# Refining a minibinder against a thiol:disulfide interchange protein

The target is a thiol:disulfide interchange protein from Burkholderiales: MKLNALFVRSLVGASLLAGATLLPATSALAQQADQGYVTLPAAQPSDSVGKTEVLEFFSYSCPHCAILEPKVEAWSKTLPDNVVLRRVPVAFNAGMTDLQKLYYTLEAMDRLDLHPKVFEAIHQKRERIFDAKTITAWAAAQGVDKARFEQTFNSFGVQTKANKANELSNTYQIQGTPSLAVGGKFVTSPALANGYDESITKAQELVKMVTNR

The starting design is a 93-residue minibinder: QSEAEEDLEKFILQKVKKQELEIDGHKVKVVRKDDGEFRLKFDNVKNKKERKEIIEEVIKILEKISERTGLRFLVDPFYVNQKLFIYVPIVKQ

The site centres on the target's S59, S61, C62 and H64, with neighbouring packing surfaces at F92 to M96, F130 and A191. The binder lays its fourth strand across this region. Around it, the binder's second helix meets target Q175, and the loop carrying binder D35 faces target R126 and R128.

All structures and binding effects here are computed, and none was measured in an experiment. Each mutant is made from the working design, the best so far, and compared with it. Replacements are always in the binder.

1. F78→Y changes a fourth-strand residue that rests against target H64 and A191. The mutant ranks better and becomes the working design. Tyrosine keeps the same partners, while binder E5 loses its salt bridge to target R128. The added hydroxyl may suit a partly exposed position beside a histidine, but no new hydrogen bond appears to explain the gain.

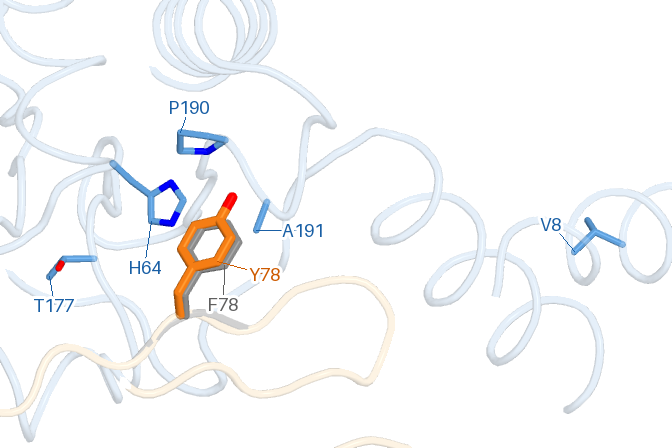
F78→Y beside target H64, P190 and A191, with the old side chain gray, the new one orange and target residues blue. Each close-up shows one of several predicted models, with close polar atoms joined by dashes; the description keeps to bonds found in a majority of the models.

2. D35→Y/D76→K replaces two acidic residues. Loop residue D35 forms a salt bridge with target R126 and a backbone hydrogen bond to R128, while D76, on the fourth strand, hydrogen-bonds to target S59 and S61 and lies against C62. The pair ranks far worse and yields no reliable model of the complex. A long, positive lysine plausibly fits poorly where a short side chain accepts hydrogen bonds, though the tyrosine may also contribute.

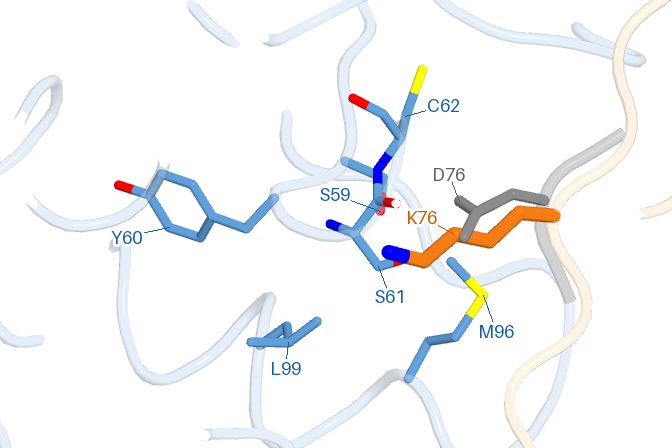
D76→K overlaid on the earlier design's pose, near target S59, S61 and C62.

3. L74→P alters a fourth-strand leucine nestled against target G95, M96 and F130. It is predicted to impair binding severely, and the binder can no longer be placed with confidence. Proline lacks both leucine's reach and a backbone NH, so it probably sacrifices hydrophobic packing and distorts the strand.

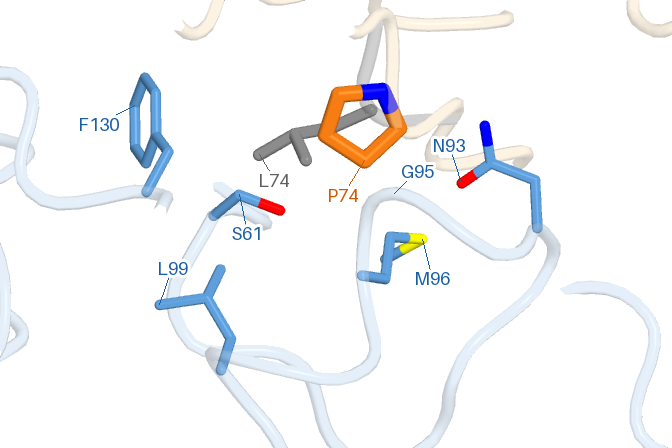
L74→P overlaid on the earlier design's pose, among target G95, M96 and F130.

4. D24→L/K48→A combines a loop position that has no stable target contact with a second-helix lysine that hydrogen-bonds to target Q173 and leans on Q175. This mutant outperforms the working design by a wide margin in silico, and both replacements are carried forward. L24 makes no lasting contact, and A48 retains only the backbone hydrogen bond to Q175. Binder D35 also loses its bonds to target R126 and R128, and binder Y87 leaves target P63. These losses do not explain the gain. Alanine may stabilize the helix, or leucine may help the fold, but neither is tested alone.

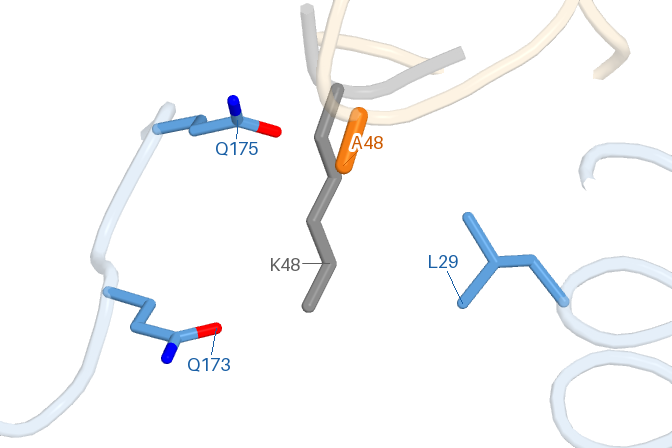
K48→A near target Q173 and Q175.

5. D76→N/P89→V changes the aspartate bonded to target S59 and S61, along with a fifth-strand proline that sits against target F130. The combination ranks worse. Both new residues keep these partners, but binder G36 loses its backbone hydrogen bond to target R128, which gains a salt bridge with binder E37. Binder L74 also trades target G95 for S61. This rearrangement may be the cost, although the pair alone cannot show which replacement causes it.

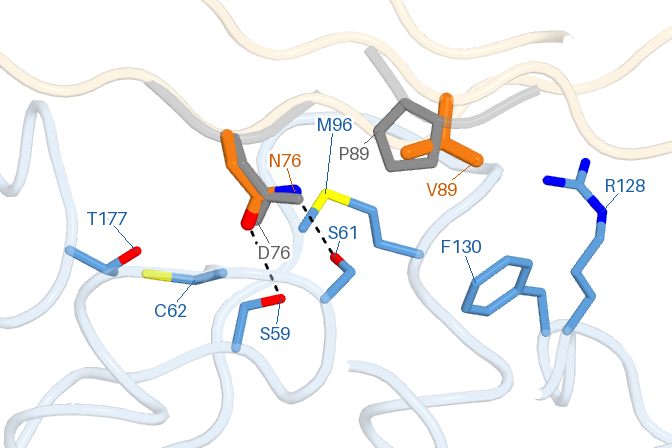
D76→N/P89→V with target S59, S61, C62, R128 and F130.

6. D76→N now stands alone, at the position facing target S59, S61 and C62. Predicted binding is essentially unchanged, and the working design keeps D76. Asparagine preserves the serine hydrogen bonds and adds one to the backbone of S61. A compact polar group therefore seems to matter more here than a negative charge, which casts suspicion on P89→V in the previous mutant.

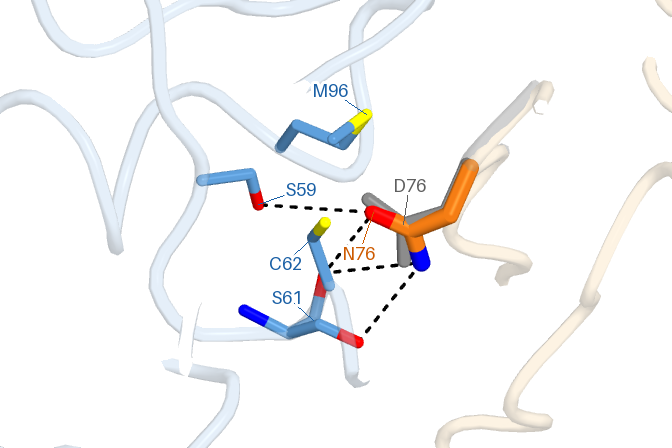
D76→N facing target S59, S61 and C62.

7. R72→M/P89→V replaces a fourth-strand arginine that grazes target G95, D98, F130 and D131, together with the proline on F130. The mutant underperforms badly in silico. The binder shifts its pose, with M72 settling against target A94 and G95 and V89 staying on F130. Again binder G36 loses its bond to target R128, and binder L74 leaves G95, this time reaching target L99. Changing two neighbours of F130 together may unseat this side of the interface.

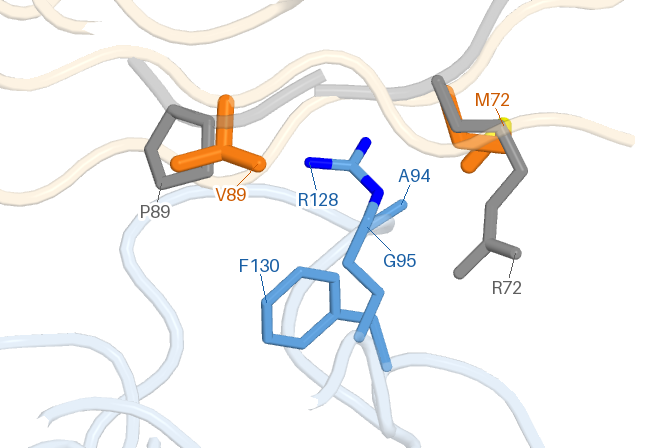
R72→M/P89→V near target A94, G95, R128 and F130, with the old binder overlaid on the new pose.

8. G36→L adds a side chain to a loop residue whose backbone hydrogen-bonds to target R128. It ranks about level with the working design and is not kept. Leucine preserves the bond and also rests against R128, but binder P89 loses its packing with target F130. The gain and the loss may cancel.

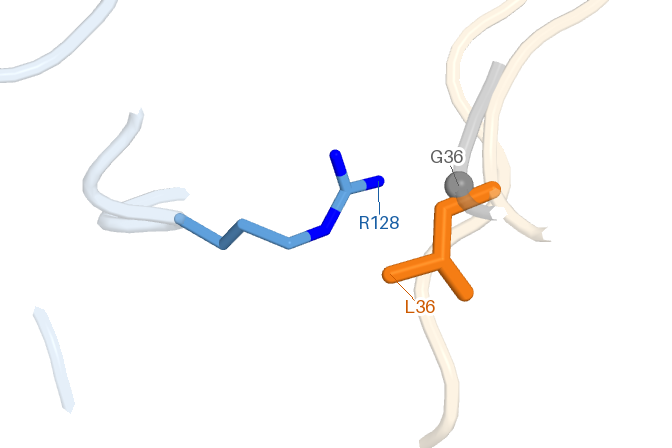
G36→L next to target R128.

9. D35→E/Q82→E alters two loop residues, neither of which has a persistent target contact in the working design. The pair is predicted to weaken binding. E35 only brushes target R128, and E82 finds no regular partner. Elsewhere, binder Y87 gains contacts with target P63 and H64, while binder R51 stops packing against target Q175. That loss could matter, but the contacts tie it to neither replacement.

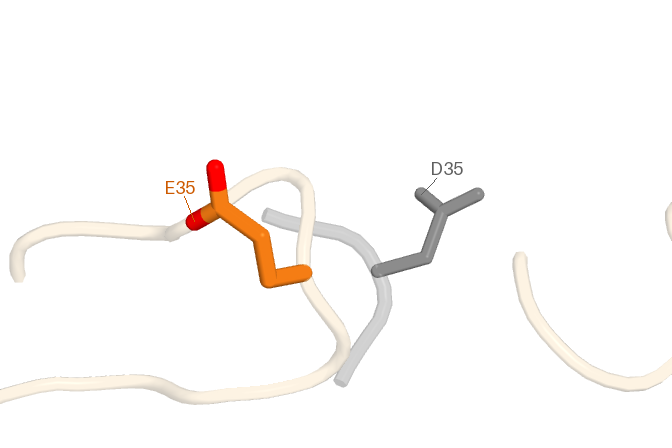
D35→E with the old binder overlaid on the new pose and no target residue near enough to draw.

10. D34→E/R72→M lengthens a second-strand aspartate that is salt-bridged to target R126, and replaces the arginine near target D98 and D131. This mutant ranks worse. E34 loses the salt bridge, M72 only skims target A94 and G95, and the backbone bond to target R128 passes from binder G36 to D35. Both replacements may give up favourable charge interactions, so their shares are unclear.

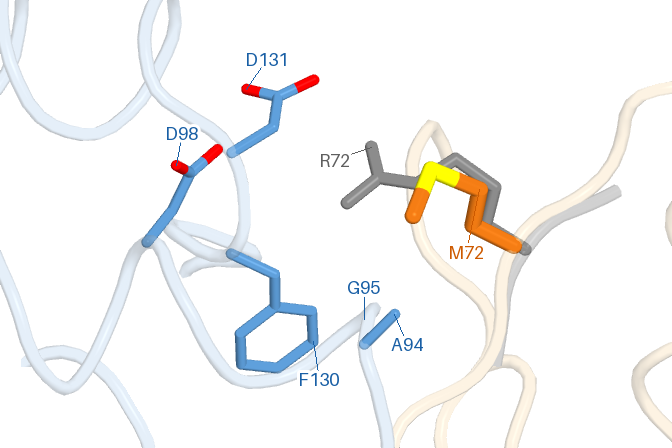
R72→M near target A94, G95, D98 and D131.

11. G36→L/R72→M revisits the glycine bonded to target R128 and the arginine beside target G95, D98 and D131. In silico, the combination underperforms. L36 again lies against R128 as binder P89 loses target F130, and M72 rests on G95. Since G36→L alone is neutral, the methionine is the likelier cause.

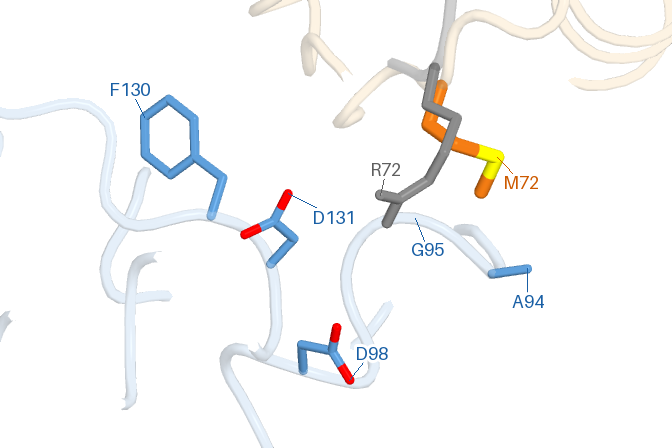
R72→M with target G95, D98, F130 and D131.

12. P89→V by itself changes the proline lying against target F130. It is predicted to impair binding. Valine still meets F130, and new polar contacts form through binder E37 and R72. However, as in both earlier mutants with this valine, binder G36 loses target R128 and binder L74 loses target G95. The repeated pattern suggests that proline's rigid ring helps hold the surrounding contacts in place.

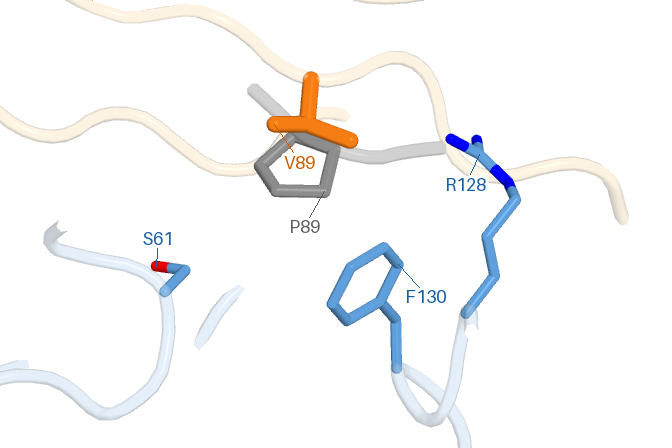
P89→V beside target S61, R128 and F130.

13. R72→M isolates the arginine that lightly contacts target G95, D98, F130 and D131. The mutant ranks worse. Methionine keeps only a glancing contact with G95, and the other interface contacts are unchanged. Arginine's positive charge probably complements the acidic D98 and D131, an attraction that needs no tight packing. This fits the poorer ranking of every mutant carrying M72.

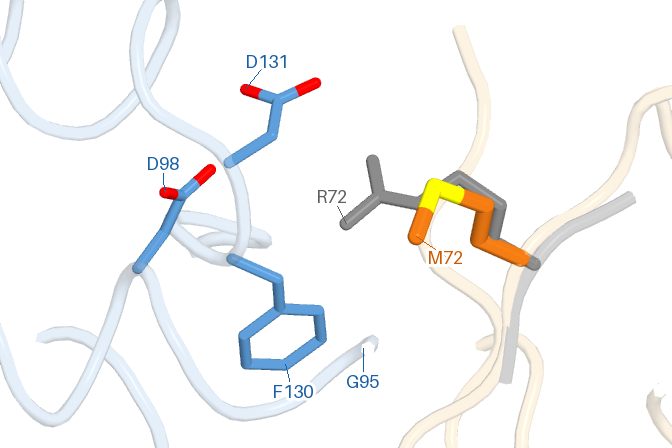
R72→M facing target G95, D98, F130 and D131.

14. V75→W/P89→Y puts aromatic rings in place of the fourth-strand valine against target F92 and N93 and the proline against target F130. The pair is predicted to weaken binding sharply, and no dependable pose emerges. The larger side chains may crowd a close-fitting surface, and losing the proline may add to the cost, but the effects cannot be separated.

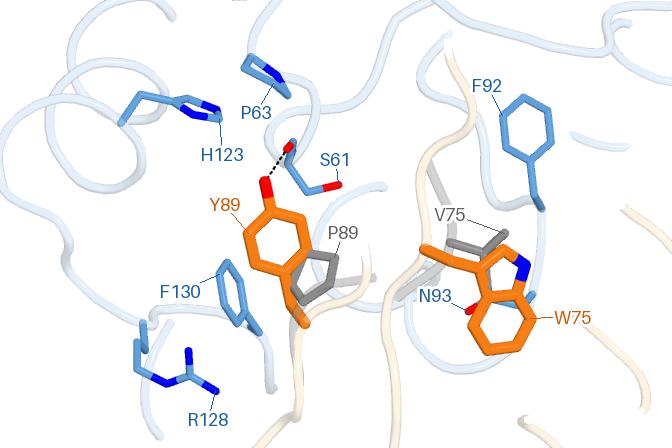
V75→W/P89→Y overlaid on the earlier design's pose, near target F92, N93 and F130.

15. K52→V/L74→F changes a second-helix lysine that just reaches target Q175 and the leucine against target G95, M96 and F130. The result ranks far worse, with no trustworthy placement of the binder. Together with L74→P, this suggests that position 74 needs leucine's size and shape. Valine is a poor helix former, however, and could also be responsible.

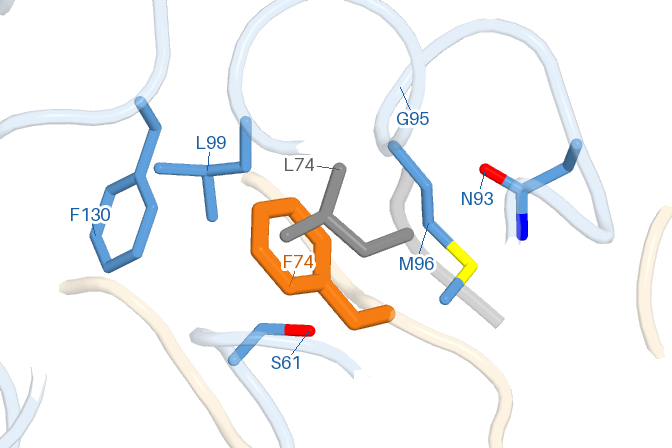
L74→F overlaid on the earlier design's pose, among target G95, M96, L99 and F130.

16. R51→A shortens a second-helix arginine that hydrogen-bonds to target Q175 and lies along it. The mutant underperforms heavily in silico. Alanine has no sustained target contact, and the backbone bond from binder A48 to Q175 disappears too. New contacts from binder K52 to Q175, and from binder Y87 to target P63 and H64, do not compensate. R51 appears to anchor this helix to the target.

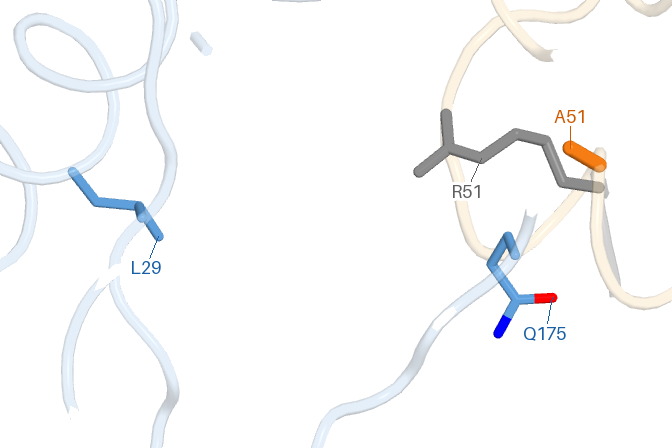
R51→A near target L29 and Q175.

The best design overall carries D24→L/K48→A/F78→Y. It ranks far better than the starting design, and its interface is predicted with confidence. Its sequence is: QSEAEEDLEKFILQKVKKQELEILGHKVKVVRKDDGEFRLKFDNVKNAKERKEIIEEVIKILEKISERTGLRFLVDPYYVNQKLFIYVPIVKQ

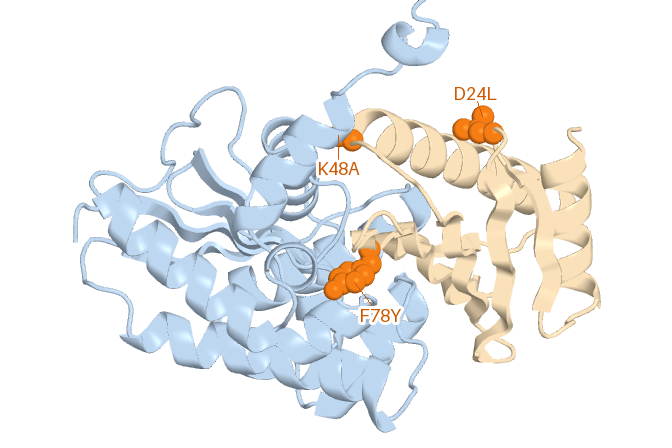
The final complex, with the target pale blue, the binder pale orange and the side chains from D24→L/K48→A/F78→Y as orange spheres.

The predictions favor a binder whose fourth strand fits the target closely. That means moderately sized aliphatic residues at L74, against target M96 and F130, and at V75, against target F92 and N93. Position 76 suits a short hydrogen-bonding residue, aspartate or asparagine, for target S59 and S61. At position 78, tyrosine is preferred to phenylalanine beside target H64 and A191.

Around this core, the models favor arginine at 51 to hold target Q175, arginine at 72 near target D98 and D131, and proline at 89 against target F130. Aspartate at 34 keeps a salt bridge to target R126, while position 36 bonds to target R128 through its backbone and accepts glycine or leucine. L24 and A48 are favored as a pair, although they add no contacts.

The clearest replacements to avoid, each predicted to weaken binding on its own, are alanine at 51, methionine at 72, proline at 74 and valine at 89. Aromatic residues at 74, 75 or 89 and lysine at 76 also look unfavorable, though that evidence comes only from paired replacements.